Target, an ETS domain-containing protein from Endopterygota: MPASDITSGSGQIQLWQFLLELLSDSTNATCITWEGTNGEFKLTDPDEVARRWGERKSKPNMNYDKLSRALR

Starting antibody Fv: VH: EVQLVESGGGLVQPGGSLRLSCAASGFTISSYSMHWVRQAPGKGLEWVASIRTSGGSTSYADSVKGRFTISADTSKNTAYLQMNSLRAEDTAVYYCARGAPFFGPFFLLDSPFEYWGQGTLVTVSS VL: DIQMTQSPSSLSASVGDRVTITCRASQSITSYLAWYQQKPGKAPKLLIYSASSLESGVPSRFSGSRSGTDFTLTISSLQPEDFATYYCQQYYSYYSYTFGQGTKVEIK

Modelled complex:
């Protein structure tokens, strides 16, 4: 799925859409990157990903605990 | 309800082979990573092998590499551990565990082992 | 491989005591650290993930913390059902997981 297809609807973005947006830009590899085989990814800096997710959702108390619950 | 049920343990002579099964219910193994962890009598936990079912990628502890093979049959919702060239130090309770969740067609690689089976005992002794 | 050094290997404590167990990683693992509880004859049970996140259904007397490569499991007020062996586990290396050697918590 091309990254450009997932950036619409920014106000109601779902977590999986947000993660794909980050993954589509290789400059974000310091916090999230494709790794392993097709479709597999790693949060190289999980706290930074959580911070960015909180910023996108206007939730300043977002942390990795809350993010990882959402992924599960 | 998520359940993992190991089977296939037993007594085997050194150099022999044994195949362990981990039957999963309450979820589809194709959507998760599956793991084997063993515990020798009176000892701690030792990770053995993992399979990421999305791409069939496998990884093994150095102590079992070349002798053990992890696999999965999604049609039977079951993971397996084929153990060849068994040694006395392979004597342990073998647990299977479920790891990484997925979102859509994608898998997070780093995940704890949140569900465990009851274990099956393998004894390697002459 | 990433080594996980757990201490102490055993401890004796009374009901109501504050218990602290530590784990040190041989390199940075970020927050990819889990704690498990295991009772005799039973499978391990996940208590803490992501260094400090409490698994669903786990009593709030359990907590986890991280300082660099040092990780701590704390039981604020030990209960009779908490006598068990506790293990830390790194999952930063998704291709080579490692457990600490365990800490047995015994009744005094």
């Amino acid at each position: 799925m091309p990254a450009s297809d997932i950036t619409s609807g920014s106000g109601q973005i779902q977590l999986w859409q947000f993660l794909l947006e980050l993954l589509s830009d290789s400059t974000n590899a310091t916090c999230i990157t494709w790794e392993g085989t097709n479709g597999e990814f790693k949060l190289t800096d999980p706290d930074e990903v959580a911070r960015r997710w909180g910023e996108r959702k206007s939730k300043p108390n977002m942390n990795y605990d809350k993010l990882s619950r959402a992924l599960r | 309800e998520v359940q993992l049920v190991e089977s296939g343990g037993g007594l085997v002579q050194p150099g022999g082979s044994l195949r362990l099964s981990c039957a999963a219910s309450g979820f589809t193994i194709s959507s998760y990573s599956m793991h084997w962890v063993r515990q020798a009598p009176g000892k701690g936990l030792e990770w053995v092998a993992s399979i990421r079912t999305s791409g069939g990628s496998t990884s093994y502890a150095d102590s079992v590499k070349g002798r053990f093979t992890i696999s999965a049959d999604t049609s039977k919702n079951t993971a397996y551990l084929q153990m060849n060239s068994l040694r006395a130090e392979d004597t342990a309770v073998y647990y299977c565990a479920r790891g990484a969740p997925f979102f859509g067609p994608f898998f997070l690689l780093d995940s704890p082992f949140e569900y465990w089976g009851q274990g099956t005992l393998v004894t390697v002794s002459s | 491989d990433i080594q996980m050094t757990q201490s102490p290997s055993s401890l004796s404590a009374s009901v109501g005591d504050r218990v602290t167990i530590t784990c040190r990683a041989s390199q940075s693992i970020t927050s990819y650290l889990a704690w498990y509880q295991q009772k005799p004859g039973k499978a391990p049970k996940l208590l803490i993930y992501s260094a400090s996140s409490l698994e669903s259904g786990v009593p709030s007397r359990f907590s986890g913390s991280r300082s660099g490569t040092d990780f701590t499991l704390t039981i604020s007020s030990l209960q009779p059902e908490d006598f068990a062996t506790y293990y830390c586990q790194q999952y930063y290396s998704y291709y080579s997981y490692t457990f600490g050697q365990g800490t047995k918590v015994e009744i005094k």

The site centers on a strand, Phe41 to Leu43, and the loop from Glu35 to Glu40 that leads into it. Nearby helices supply hydrophobic Trp16, Leu19, Leu20 and Leu71, and the more polar Tyr64, Asp65, Ser68 and Arg69, with Arg72 just beyond.

Antibody residues carry H: or L: for the heavy or light chain and are numbered sequentially along each; target residues have no prefix. Every structure and binding outcome here comes from computation, not experiment. The starting antibody cannot be placed reliably on the target.

## Mutant 1

Changing H:arginine 52 to leucine, in CDR-H2, is computed to be unfavorable. A positive charge is removed, but neither version docks convincingly, so contacts cannot explain the result. The starting design remains the incumbent.

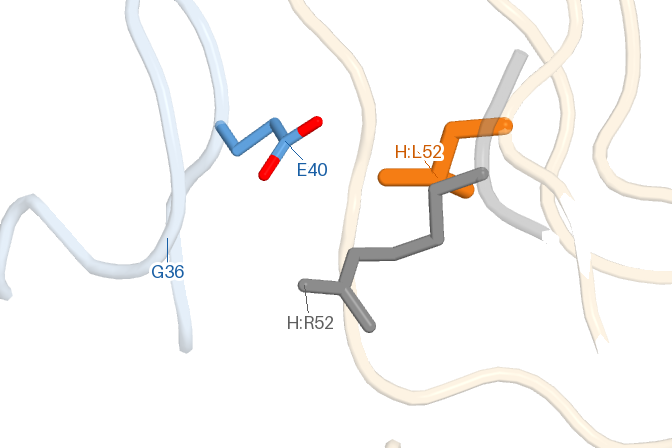
H:arginine 52 to leucine, with the old side chain gray, the new one orange, and target Gly36 and Glu40 blue. These views use one predicted model apiece and draw its polar contacts as dashes; the text follows the consensus of the predictions, so the two can differ.

## Mutant 2

In CDR-H3, H:leucine 109 to tyrosine is also computed to be unfavorable. With the larger aromatic side chain there is still no dependable pose to interpret, and leucine stays.

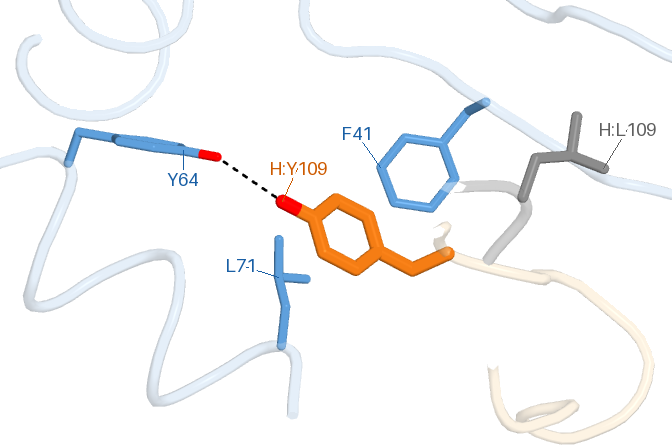
H:leucine 109 to tyrosine near target Phe41, Tyr64 and Leu71, with the old binder laid onto the new pose.

## Mutant 3

Together, H:phenylalanine 107 to tyrosine, H:aspartate 110 to glutamate and L:tyrosine 32 to phenylalanine are computed to be favorable, making this the incumbent.

A well-defined complex now appears. H:Tyr107 forms backbone-to-backbone hydrogen bonds with Gly39 and Phe41 and rests against Glu40. H:Glu110 lies along Lys42 and hydrogen-bonds to the Leu43 backbone, while L:Phe32 in CDR-L1 nestles among Leu43, Pro46 and Tyr64. Glutamate's extra reach may help, as may removing a hydroxyl from a largely nonpolar patch, but the three contributions cannot be separated.

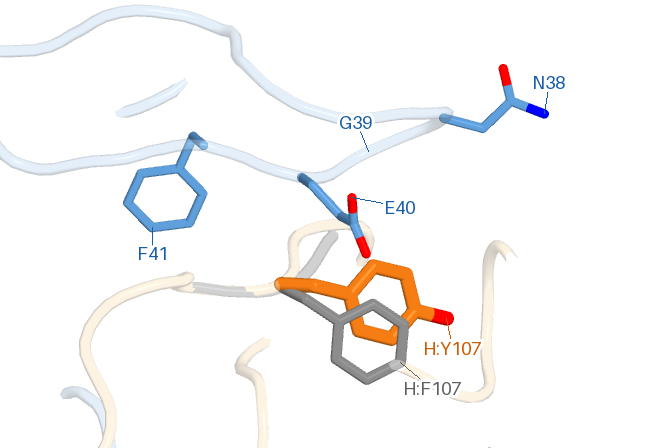
H:phenylalanine 107 to tyrosine beside target Asn38, Gly39, Glu40 and Phe41.

## Mutant 4

The mutation of H:phenylalanine 103 to leucine is computed to be roughly neutral and is not kept. The ring of this CDR-H3 residue contacts Leu15, Trp16 and Leu71; leucine keeps Leu71 and trades the others for Leu19. This hydrophobic patch apparently does not require an aromatic partner.

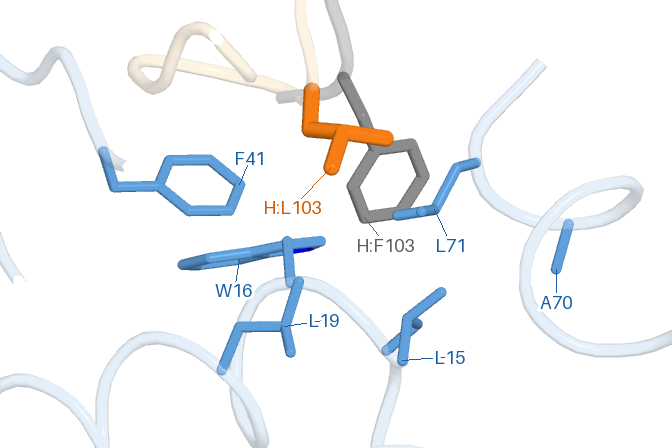
H:phenylalanine 103 to leucine among target Leu15, Trp16, Leu19 and Leu71.

## Mutant 5

Combining H:serine 54 to lysine, H:phenylalanine 103 to alanine and H:leucine 109 to tryptophan is computed to be strongly unfavorable, and the pose becomes uncertain.

In the incumbent, H:Ser54 only grazes Glu40, but H:Phe103 covers the hydrophobic patch, and H:Leu109 fits against Glu35, Glu40 and Phe41 while pairing with the Phe41 backbone. Alanine could leave a cavity and tryptophan could crowd the pairing, though neither is tested alone.

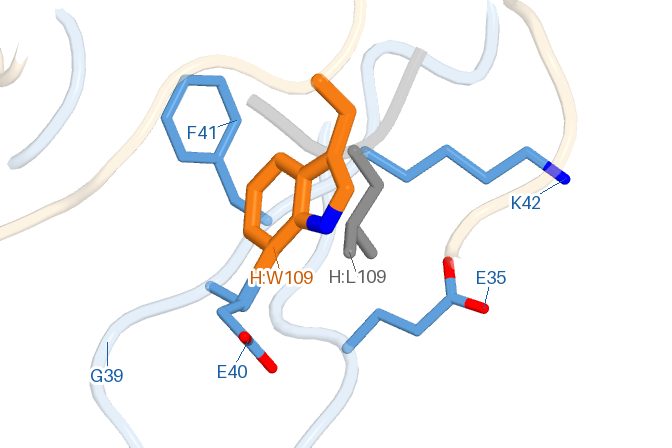
H:leucine 109 to tryptophan with target Glu35, Glu40, Phe41 and Lys42.

## Mutant 6

The set of H:glycine 55 to arginine, L:serine 50 to alanine and L:leucine 54 to glutamate is computed to be favorable, and all three carry forward.

Where H:Gly55 merely brushes Thr37, arginine hydrogen-bonds to the Asn38 backbone. In CDR-L2, L:Ala50 stays against Tyr64 but gives up serine's hydrogen bond to Ser68. L:Glu54 bonds to Arg69, whereas leucine has no lasting contact. That bond uses the antibody's backbone, so any benefit from the new charge is probably indirect. Elsewhere, L:Ser53 gains a hydrogen bond to the Asp65 backbone and H:Tyr107 loses its Glu40 contact. The new polar links plausibly outweigh the losses.

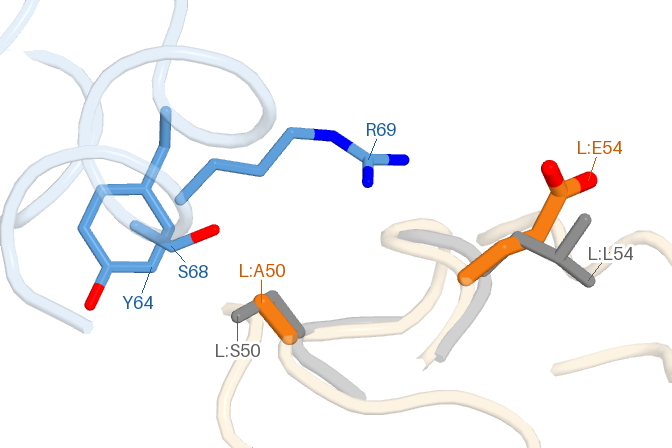
L:serine 50 to alanine and L:leucine 54 to glutamate, with target Tyr64, Ser68 and Arg69.

## Mutant 7

With H:phenylalanine 106 to threonine, H:leucine 109 to isoleucine and L:serine 52 to asparagine, the result is computed to be highly unfavorable, leaving no trustworthy pose.

The incumbent's H:Phe106 touches Trp16, Leu20, Trp34, Gly39 and Phe41, a surface that small, polar threonine is unlikely to cover. Isoleucine's branching might also disturb the backbone pairing at H:109. L:Ser52 hardly meets Asp65 and seems less suspect, but the cause remains unresolved.

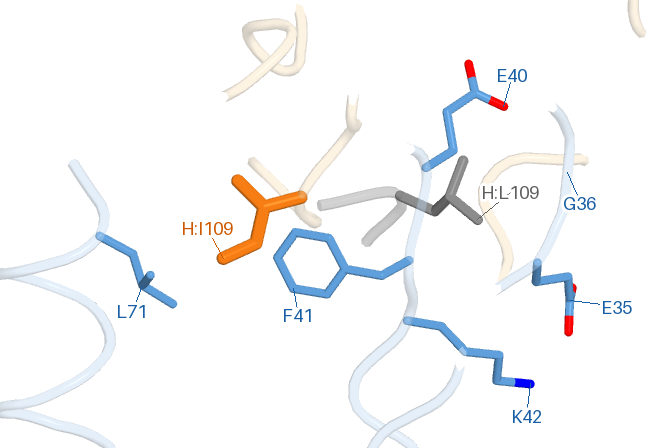
H:leucine 109 to isoleucine near target Glu35, Glu40 and Phe41, with the mutant laid onto the earlier design's pose.

## Mutant 8

On its own, H:leucine 109 to serine is computed to be strongly unfavorable. The antibody no longer docks reliably, although serine could in principle make the same backbone bond to Phe41. This suggests that leucine's bulk against Glu35, Glu40 and Phe41 holds the pairing in place. The incumbent stands.

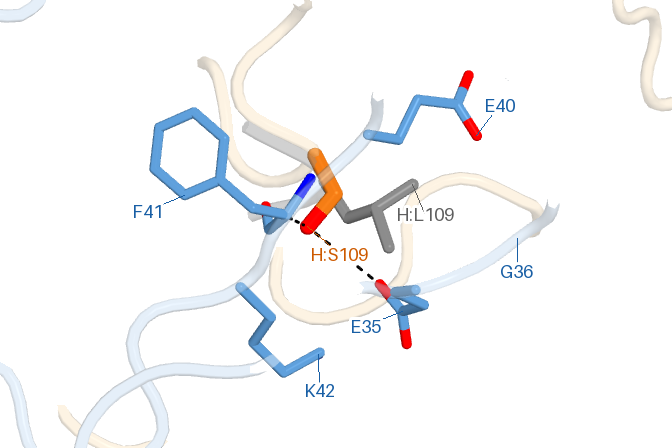
H:leucine 109 to serine beside target Glu35, Glu40 and Phe41.

## Mutant 9

Mutating H:tyrosine 107 to asparagine is computed to be unfavorable, so tyrosine stays. Both residues make the backbone bonds to Gly39 and Phe41, and the contacts do not account for the difference. Tyrosine's greater preference for an extended backbone is one possible reason.

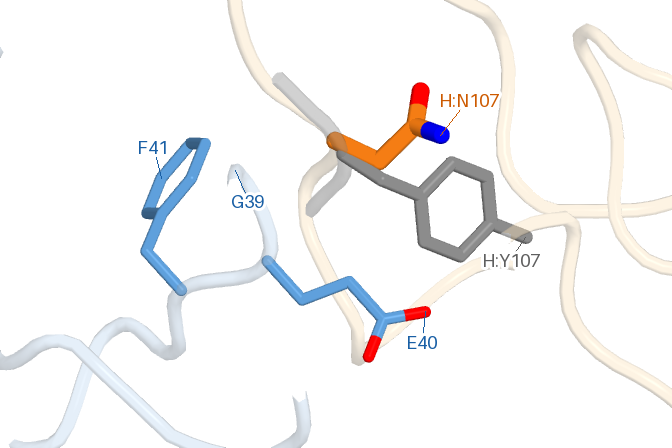
H:tyrosine 107 to asparagine alongside target Gly39, Glu40 and Phe41.

## Mutant 10

The change of H:phenylalanine 102 to methionine is computed to be favorable and joins the incumbent. Neither side chain holds a steady contact with the target. However, H:Pro101 now meets Arg72 and H:Tyr107 regains Glu40, while L:Ser53 loses its bond to Asp65. The effect looks indirect, perhaps because flexible methionine lets CDR-H3 settle differently.

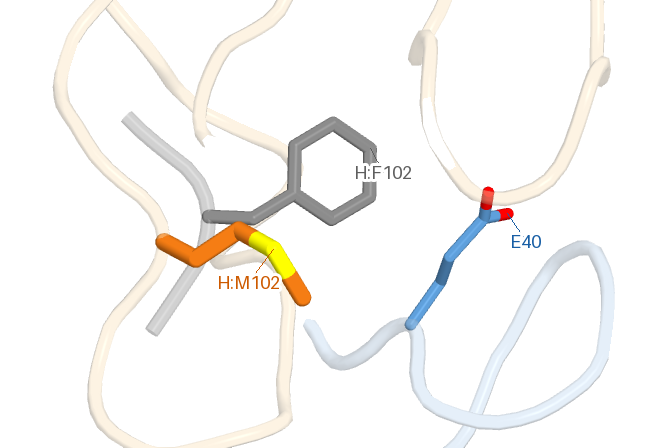
H:phenylalanine 102 to methionine, shown with target Glu40.

## Mutant 11

This mutant takes H:phenylalanine 103 to glycine, H:tyrosine 107 to phenylalanine and L:glutamate 54 to leucine, and is computed to be very unfavorable. No clear pose survives.

Glycine removes the side chain that covers Leu15, Trp16, Leu19 and Leu71 in the incumbent, and probably loosens the loop. The other two mutations restore starting residues at positions whose backbones bond to the target. Any of the three could contribute.

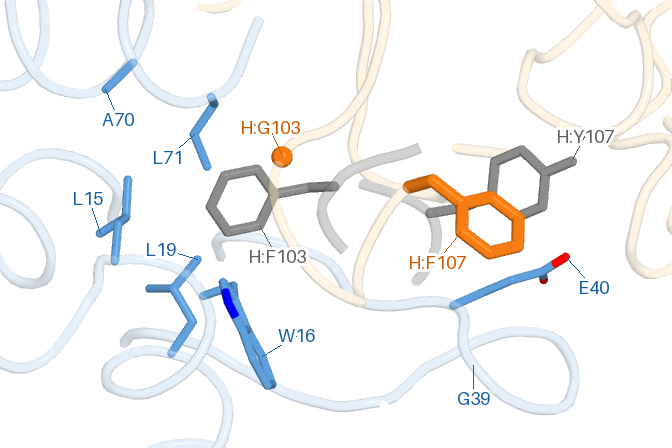
H:tyrosine 107 to phenylalanine and H:phenylalanine 103 to glycine near target Trp16, Gly39, Glu40 and Leu71, with the mutant laid onto the earlier design's pose.

## Mutant 12

Taking H:phenylalanine 103 to valine is computed to be favorable and gives a new incumbent. Valine keeps Trp16 and Leu71, lets go of Leu15 and Leu19, and picks up Phe41. Neighboring H:Pro105 and H:Phe106 also gain packing against Trp16.

Since leucine is neutral here, albeit in an earlier background, simply losing the ring seems insufficient. A shorter, branched hydrophobic side chain may let the surrounding loop sit closer.

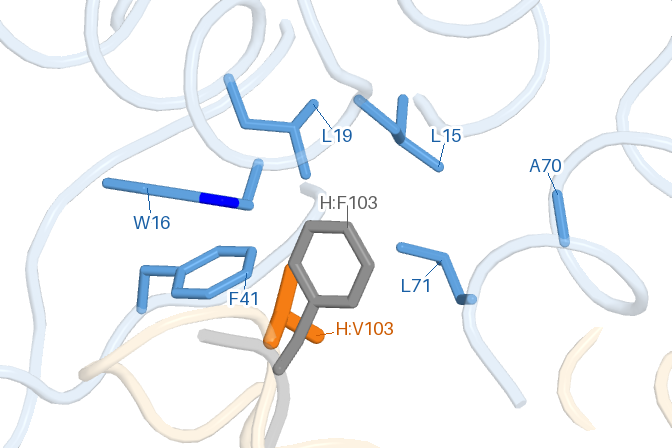
H:phenylalanine 103 to valine among target Trp16, Leu19, Phe41 and Leu71.

## Mutant 13

Introduced together, H:arginine 52 to aspartate, H:glycine 104 to arginine and H:leucine 109 to arginine are computed to be strongly unfavorable, and docking becomes unreliable.

The incumbent's H:Arg52 forms a salt bridge with Glu40, which aspartate would be expected to repel. H:Gly104 skims Trp16, where arginine may not fit, and H:109 exchanges its nonpolar packing for a long, charged side chain. Each is a plausible liability.

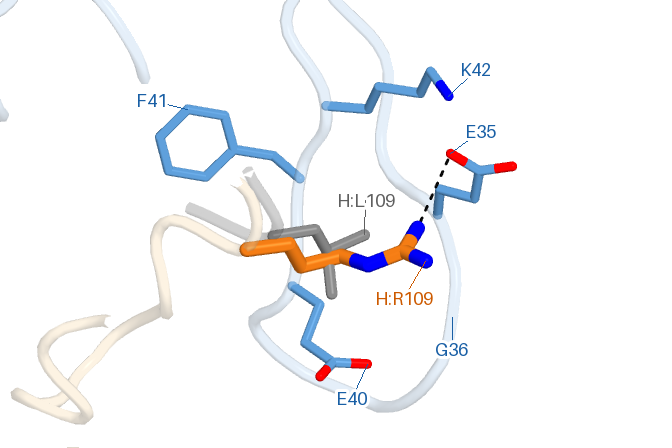
H:leucine 109 to arginine with target Glu35, Glu40, Phe41 and Lys42.

## Mutant 14

The combination of H:tyrosine 107 to phenylalanine, H:glutamate 110 to aspartate and L:threonine 30 to serine is computed to be highly unfavorable. Each mutation removes only a small group, yet the pose is no longer well defined.

Aspartate may be too short to reach the Leu43 backbone, serine offers Pro46 less surface, and H:107 loses its hydroxyl near Glu40. Two of these reverse mutations from mutant 3, hinting that at least one of that pair matters.

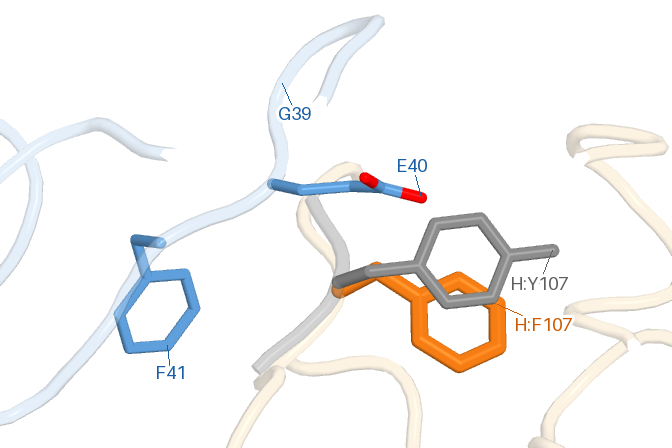
H:tyrosine 107 to phenylalanine beside target Gly39, Glu40 and Phe41.

## Mutant 15

Changing H:valine 103 to tyrosine, H:leucine 108 to phenylalanine and L:tyrosine 49 to arginine is computed to be very unfavorable. The complex cannot be modelled with confidence, and the incumbent stays.

Tyrosine brings a hydroxyl to the nonpolar patch at Trp16, Phe41 and Leu71, and phenylalanine may overfill the place of H:Leu108 against Phe41 and Leu43. The framework residue L:Tyr49 lies against Ser68, Arg69 and Arg72, where another arginine would probably be repelled. Their separate effects are unknown.

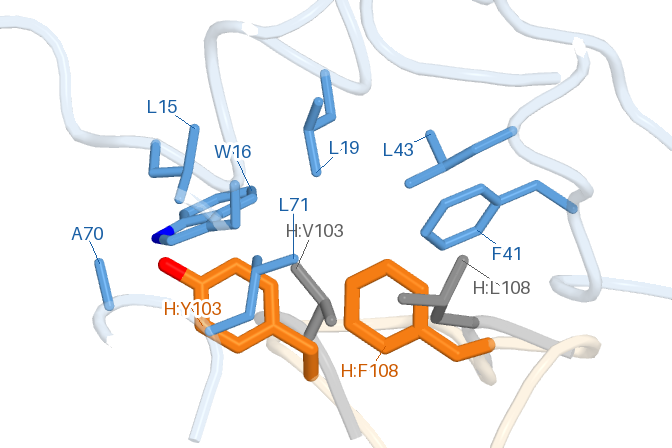
H:valine 103 to tyrosine and H:leucine 108 to phenylalanine, with target Trp16, Phe41, Leu43 and Leu71.

## The overall best design

Mutant 12, which also carries the mutations of mutants 3, 6 and 10, is computed to be far more favorable than the start and has a confidently predicted interface.

Its sequence: VH: EVQLVESGGGLVQPGGSLRLSCAASGFTISSYSMHWVRQAPGKGLEWVASIRTSRGSTSYADSVKGRFTISADTSKNTAYLQMNSLRAEDTAVYYCARGAPMVGPFYLLESPFEYWGQGTLVTVSS VL: DIQMTQSPSSLSASVGDRVTITCRASQSITSFLAWYQQKPGKAPKLLIYAASSEESGVPSRFSGSRSGTDFTLTISSLQPEDFATYYCQQYYSYYSYTFGQGTKVEIK

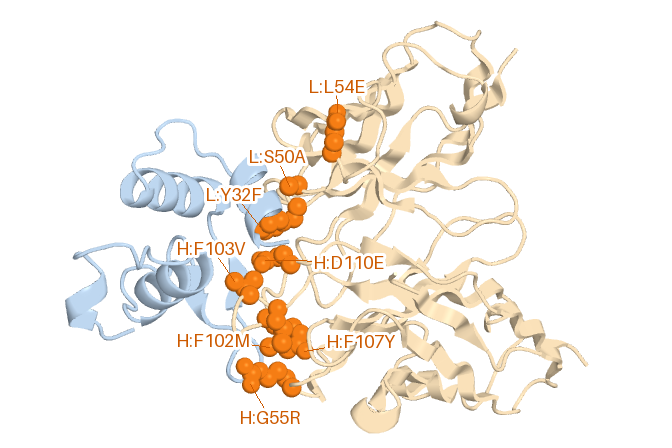
The whole final complex, with the target pale blue, the antibody pale orange and side chains that differ from the start as orange spheres.

## What this target wants

The predictions favor a CDR-H3 that pairs its backbone with Gly39 and Phe41, using tyrosine at H:107 and leucine at H:109. Single mutations support both choices, along with compact valine at H:103 and, indirectly, methionine at H:102. Contacts and combined mutations suggest an aromatic ring at H:106, leucine at H:108, glutamate's reach at H:110 and phenylalanine at L:32.

Around this core, the models favor complementary polar groups: H:Arg52 opposite Glu40, H:Arg55 at the Asn38 backbone, H:Glu114 and L:Glu55 opposite Arg72, and CDR-L2 hydrogen bonds to Asp65 and Arg69.

They argue most clearly against replacing H:Leu109. With less certainty, they also disfavor glycine, alanine or tyrosine at H:103, shrinking H:Phe106 or H:Glu110, and placing like charges against Glu40 or the target's arginines.